The target is a DUF86 domain-containing protein from the Bacteroidota/Chlorobiota group.

Target sequence: MTLKKRNYRIYLEDIHLSMTRIVEYVGDISFDGFKQNHLIIDAVVRNFEIIGEASKNIPEQIKEKYPEIPWKKMYSLRNLMSHEYFGVDYEMIWEIITSDLPQNIKDMSKILKAE

Starting nanobody, numbered sequentially along the chain: QVQLQESGGGLVAAGGSLRLSCAASGNVSRIKVMGWYRQAPGKERELVASIPSDGRTNYADSVKGRFTISRDNAKNTVYLAMASLKPEDTAVYYCAASRNLMGYYDSSDEDLWDYWGQGTQVTVSS

Predicted starting complex, target first:
């Protein structure tokens, strides 16, 4: 399969950068601090949306090569954040930031070095 | 690669109790969520209960108050204590696990779970 170009690397970089920004924005605050700071919440939500949208542009061949990245889950999370049916579950967002993102960032760093 | 092994299924009379177990083995360090699904004859799989590593649980409305999910992190094992069993609880019960919390709050989408067990039959006689 011929990949269209290496411009999918730009989307990998966007994913990695946005993940890194989320972790930086929350820094050392507590969940209570996060929950009360709608500026940080809005910035976090926007970066999850960027991550999910960028994941659409990653070729399937790349997604299959790196199954450790939750490509489908990233897009599903973006869709949930774009729909305000039940509101944003800040506890779940916080748990994703503190439990998932550190390893996701490490995995993305390895991918960027390999690609 | 993670393998999930269910145990504890069987035949029980209505009103009775069972306790299912699911032991995870292999590369278990990245498992963030474990849960139970069930599939009754002629029906689609449905979420029964789920538990993330930090202990917050989720239950289907049909089992709230009767089923309890719990987790032994040292053994990488999740349990489902089932009480006040009804014939409609008859199903194959499947253990599932995910490497990410991202799929946790969309627990109805079974495609977001990374690993599945083989299933254990629970039959509740009237």
């Amino acid at each position: 399969m011929t990949l269209k170009k290496r411009n999918y690397r730009i989307y990998l970089e966007d994913i990695h950068l946005s993940m890194t920004r989320i972790v930086e924005y929350v820094g050392d605050i507590s969940f209570d601090g996060f929950k009360q700071n709608h500026l940080i919440i809005d910035a976090v939500v926007r970066n999850f949306e960027i991550i999910g949208e960028a994941s659409k542009n990653i070729p399937e061949q790349i997604k299959e090569k790196y199954p450790e990245i939750p490509w489908k889950k990233m897009y599903s999370l973006r869709n949930l954040m774009s729909h305000e049916y039940f509101g944003v579950d800040y506890e779940m967002i916080w748990e994703i930031i503190t439990s998932d993102l550190p390893q996701n960032i490490k995995d993305m760093s390895k991918i960027l070095k390999a690609e | 690669q993670v393998q999930l092994q269910e145990s504890g299924g069987g035949l029980v009379a209505a009103g009775g109790s069972l306790r299912l177990s699911c032991a995870a083995s292999g590369n278990v360090s990245r498992i963030k969520v474990m849960g139970w699904y069930r599939q009754a004859p002629g029906k689609e799989r449905e979420l029964v209960a789920s538990i993330p590593s930090d202990g917050r649980t989720n239950y289907a409305d049909s089992v709230k108050g009767r089923f309890t999910i719990s987790r032994d992190n040292a053994k990488n094992t999740v349990y489902l204590a089932m009480a006040s069993l009804k014939p409609e609880d008859t199903a194959v019960y499947y253990c599932a696990a995910s490497r990410n919390l991202m799929g946790y709050y969309d627990s109805s989408d079974e495609d977001l779970w990374d690993y599945w067990g083989q299933g254990t039959q629970v039959t509740v006689s009237s």

Every structure and binding outcome here comes from computation, and nothing has been measured.

The first variant, S98N in the binder's CDR3 loop, has a higher predicted affinity than the starting nanobody. Serine and asparagine both hydrogen-bond to target K73, and binder L112 loses its backbone hydrogen bond to that lysine, so the contacts don't explain the gain. S98N becomes the working design.

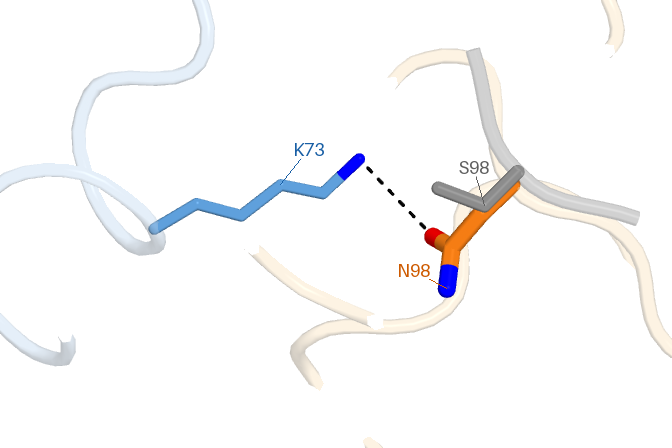
S98N beside target K73, with the old side chain in gray, the new one in orange and the target in blue. Only one of the repeated predictions is pictured each time, with dashes for its possible hydrogen bonds; the text goes by what most predictions agree on, which may be fewer bonds.

With G103A, also in CDR3, predicted affinity falls sharply. The glycine only grazes target K73, yet adding a methyl group leaves the binder without a reliable pose. The loop may need the tight fit or unusual backbone angles that glycine allows.

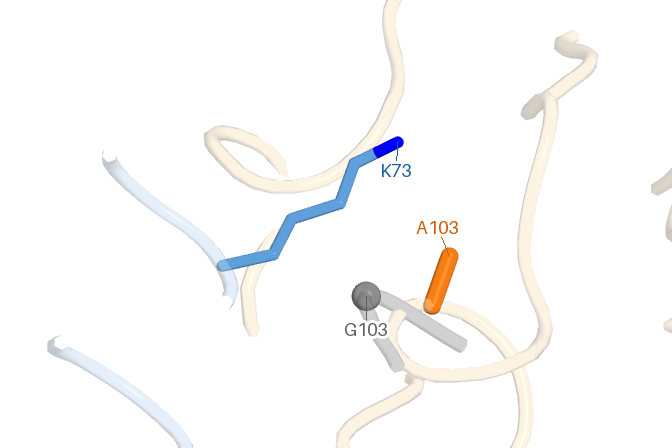
G103A laid onto the earlier design's pose, near target K73.

In the D111E variant, the modelled interaction with the target is preserved. This CDR3 aspartate is only just in touch with target K72, and the longer glutamate finds no lasting partner. The working design keeps D111.

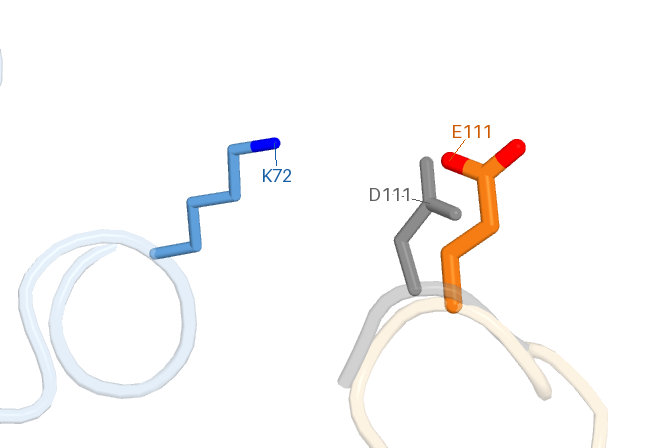
D111E with target K72.

G103Y is predicted to impair binding severely. A large ring replaces the glycine beside target K73, and no convincing complex emerges. Since alanine also fails, the trouble probably lies in losing glycine itself.

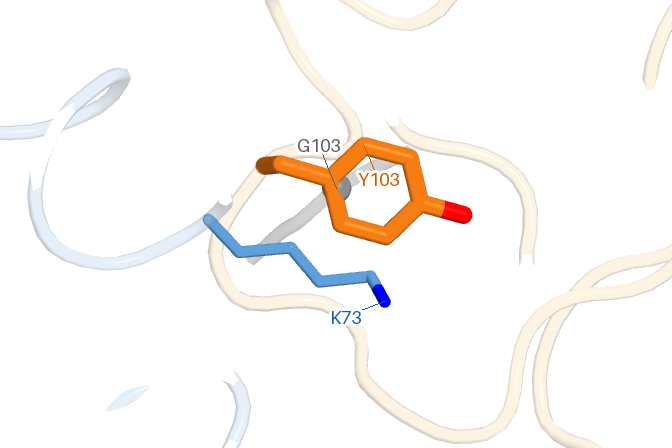
G103Y with target K73.

Given Y105F in CDR3, computed binding drops steeply. The tyrosine rests against target M92 and I96 and hydrogen-bonds to target E95. Phenylalanine lacks the hydroxyl for that bond, but with no dependable pose to inspect, it is unclear whether this accounts for the drop.

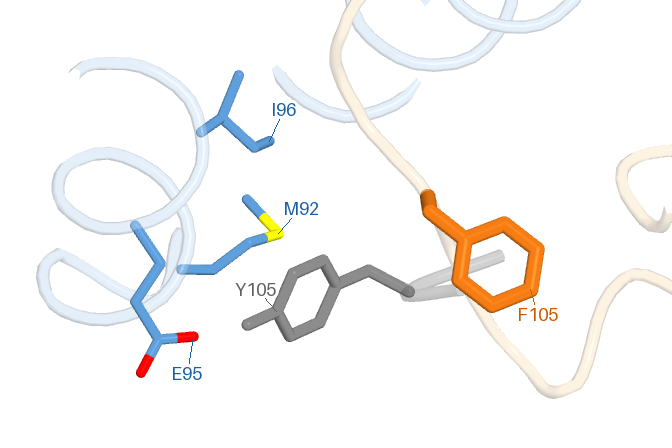
Y105F laid onto the earlier design's pose, with target M92, E95 and I96.

For variant L112F, predicted affinity is far lower than the working design's. This CDR3 leucine lies against target K72 and K73, whose long hydrocarbon stems offer a nonpolar surface. The phenylalanine version cannot be placed with confidence, perhaps because a rigid ring fits that surface poorly.

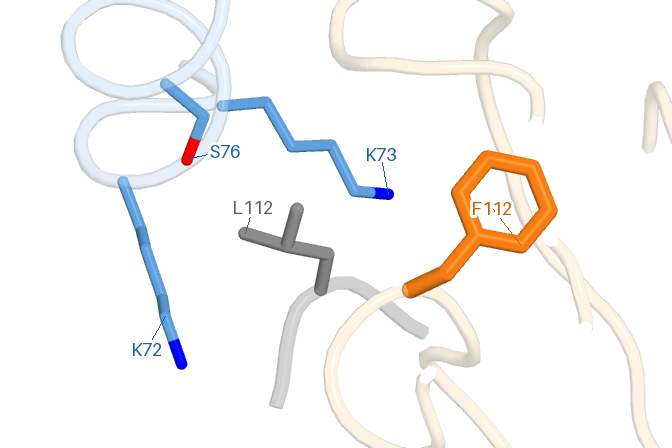
L112F with target K72, K73 and S76.

The D109N variant's predicted affinity seems about the same as the working design's. Neither side chain holds a contact with the target, which may be why removing this CDR3 charge matters so little. The working design is unchanged.

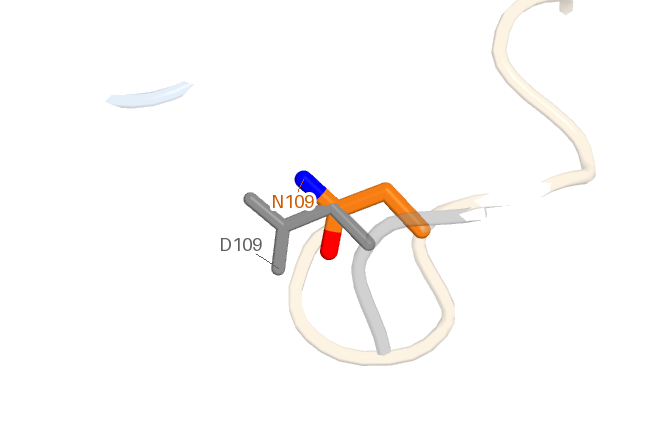
D109N, with no target residue close enough to draw.

With Y105L, expected affinity stays roughly where it was. Leucine keeps the packing against target M92 and I96 and gives up the hydrogen bond to target E95, while binder Y104 gains contact with M92. That bond is therefore dispensable here, and its loss alone is a poor explanation for Y105F. The working design retains tyrosine.

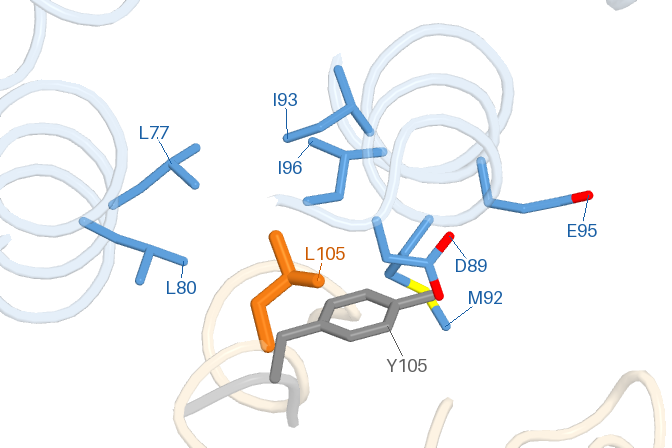
Y105L among target residues including L77, L80, M92, E95 and I96.

In the N98G variant, the modelled interaction is greatly weakened. Glycine removes the side chain that hydrogen-bonds to target K73, and the binder has no trustworthy pose. Extra flexibility near the base of CDR3 could also contribute.

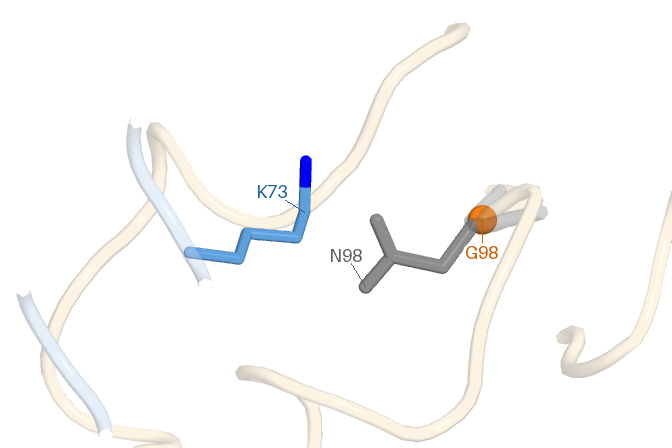
N98G with target K73.

Together, the CDR3 substitutions N100Y, L112F and W113Y are predicted to impair binding badly. Beforehand, binder N100 sits against target P70 and D100, binder L112 meets target K72 and K73, and binder W113 has no stable target contact. Afterwards there is no reliable pose. L112F is very damaging alone, so this says little about the other two.

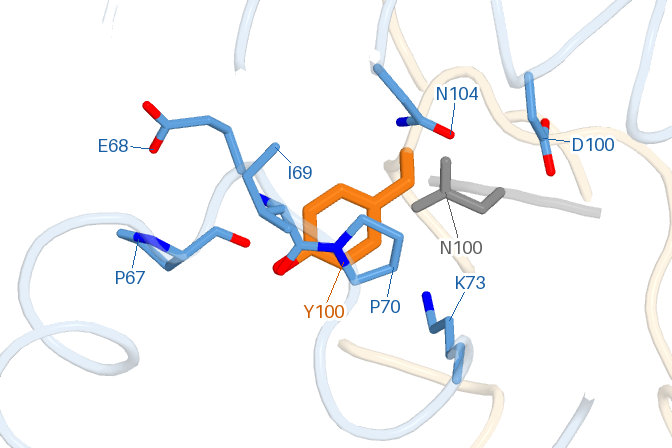
N100Y laid onto the earlier design's pose, with target residues including P70, K73, D100 and N104.

Given N100Y, M102L and D106G, all in CDR3, computed binding drops. Besides altering the contact with target P70 and D100, this variant removes binder D106's hydrogen bond to target S76. It also replaces binder M102, which nestles among target K73, M74, L77 and I96 while its backbone bonds to target D100. Branched leucine might fit there less well than flexible methionine, but the pose is uncertain and no single substitution can be blamed.

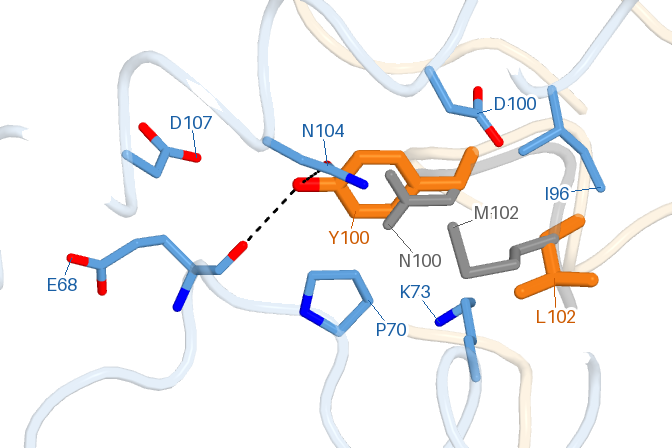
M102L and N100Y with target residues including P70, K73, I96 and D100.

Variant Y105G comes out far below the working design in predicted affinity. Glycine has nothing to lay against target M92 and I96 or to offer target E95, and no clear pose remains. Since leucine is tolerated, the position seems to need some side-chain bulk.

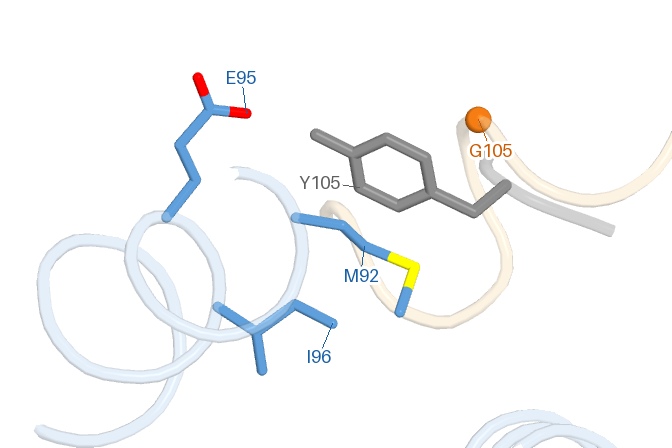
Y105G laid onto the earlier design's pose, with target M92, E95 and I96.

The K32D variant, in CDR1, has a much lower predicted affinity than the working design. The lysine forms a salt bridge with target D100 and hydrogen-bonds to target S99, including its backbone. Aspartate would face that acidic site with another negative charge, a likely reason the binder finds no convincing placement.

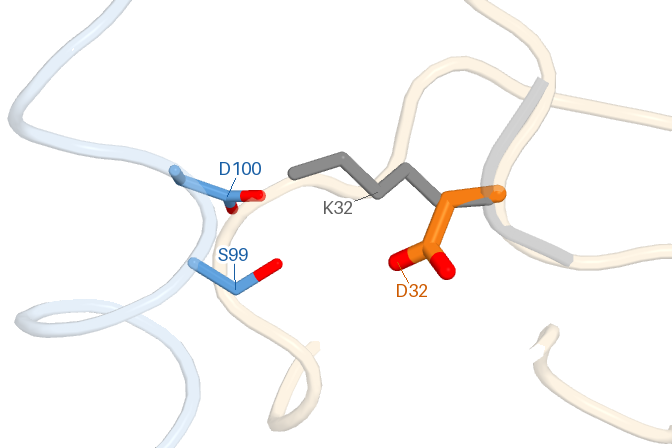
K32D laid onto the earlier design's pose, with target S99 and D100.

With N98D, predicted affinity falls. Aspartate looks like a natural partner for target K73, yet asparagine's hydrogen bond gives way to an uncertain pose. The position may prefer a neutral polar group, although the contacts don't establish why.

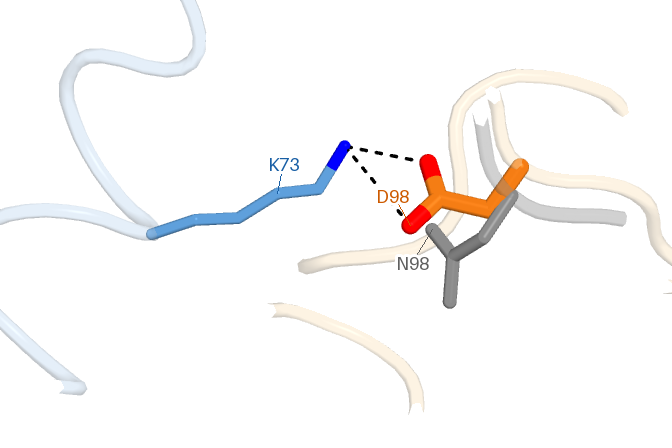
N98D with target K73.

In the N100W variant, the modelled interaction is greatly strengthened. Tryptophan keeps asparagine's contacts with target P70 and D100 and extends to target K73, Q103 and N104, so its broad ring plausibly covers surface that the smaller residue leaves bare. Binder L112 also regains its backbone hydrogen bond to K73.

The gain comes despite some losses: binder R30 gives up its packing against target Q103 and its salt bridge with target D107, and binder N98 loses its hydrogen bond to K73. N100W joins S98N in the working design.

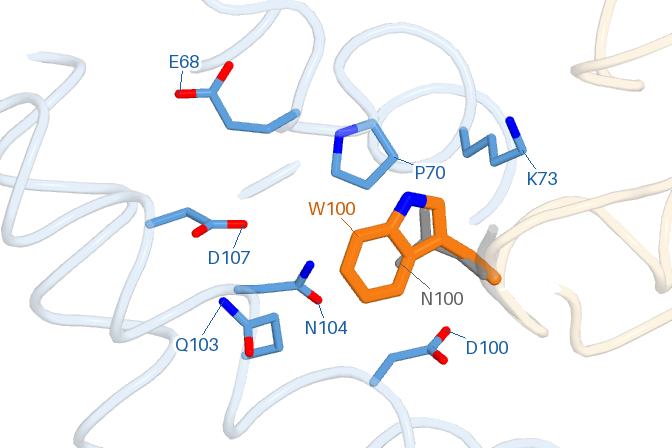
N100W with target residues including P70, K73, D100, Q103 and N104.

R30S, in CDR1, appears to have little effect on predicted binding. The arginine now only brushes target Q103, so there seems to be little to lose when serine makes no lasting contact. The working design keeps R30.

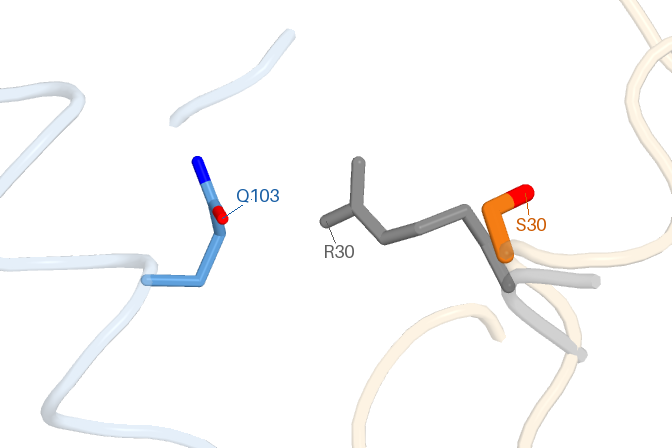
R30S with target Q103.

Given N98R, expected binding drops sharply. The asparagine now makes only slight contact with target K73, but arginine leaves the binder without a credible pose. A long, positive side chain could crowd the loop or repel the lysine.

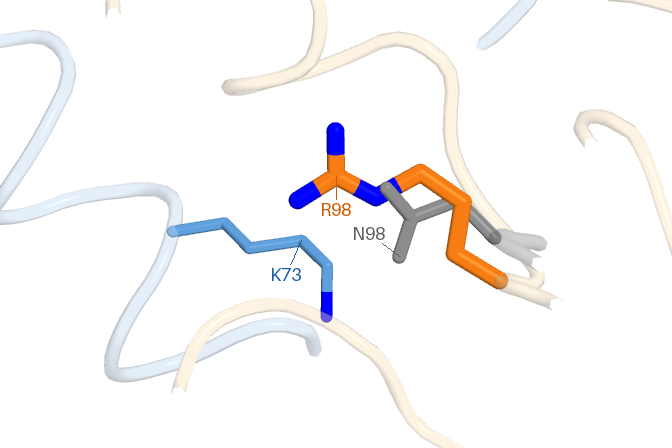
N98R with target K73.

For the variant combining D54S in CDR2 with Y105Q and D109N in CDR3, predicted affinity is higher than the working design's. Binder D54 has no stable target contact, whereas serine hydrogen-bonds to target E95 and may also relieve repulsion between two acids. At binder position 105, glutamine gives up tyrosine's bond to E95, keeps the contact with target M92 and adds target L80. Binder position 109 still has no steady partner.

Elsewhere, binder M102 gains contact with target I96, and binder D111 loses a salt bridge with target K72. No substitution can take the credit alone, and all three are carried forward.

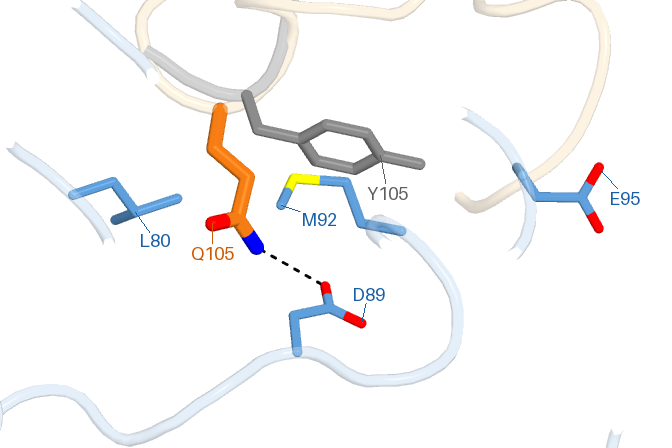
Y105Q with target L80, D89, M92 and E95.

The best design overall carries D54S, S98N, N100W, Y105Q and D109N. It has a confidently modelled interface and is predicted to bind far better than the starting nanobody.

Final sequence: QVQLQESGGGLVAAGGSLRLSCAASGNVSRIKVMGWYRQAPGKERELVASIPSSGRTNYADSVKGRFTISRDNAKNTVYLAMASLKPEDTAVYYCAANRWLMGYQDSSNEDLWDYWGQGTQVTVSS

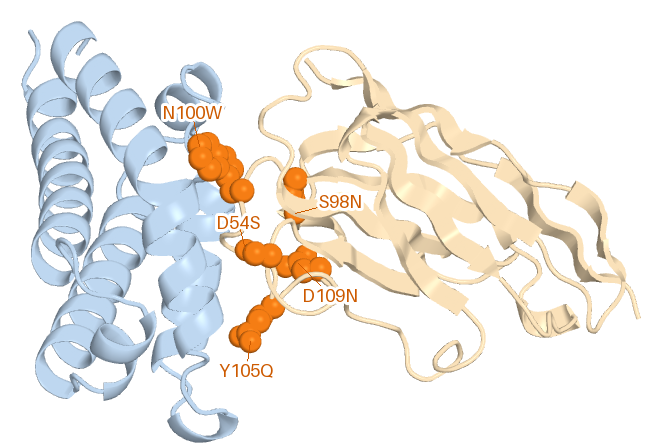
The final complex, with the target in pale blue, the binder in pale orange and the side chains that differ from the start as orange spheres.

The predictions favor a binder that grips this largely helical site through CDR3. The clearest gain comes from tryptophan at binder position 100, spread across target P70, K73, D100, Q103 and N104. Beside it, binder L101 and M102 hydrogen-bond through their backbones to target D100, with the methionine tucked against target M74, L77 and I96. Around target K73, the favored binder has a small, neutral, polar residue at 98, preferably asparagine, along with leucine at 112 and a salt bridge from D114.

On the acidic part of the site, the predictions favor binder K32 opposite target D100. Binder S54 bonded to target E95 and binder Q105 against target L80 and M92 are supported only as part of a combination. Position 105 also accepts tyrosine or leucine, and the substitutions tried alone at binder positions 30, 109 and 111 make little difference.

The changes to avoid in the binder, by these predictions, are reversing the charge at 32, replacing G103, putting phenylalanine at 105 or 112, cutting 98 or 105 back to glycine, and placing either aspartate or arginine at 98.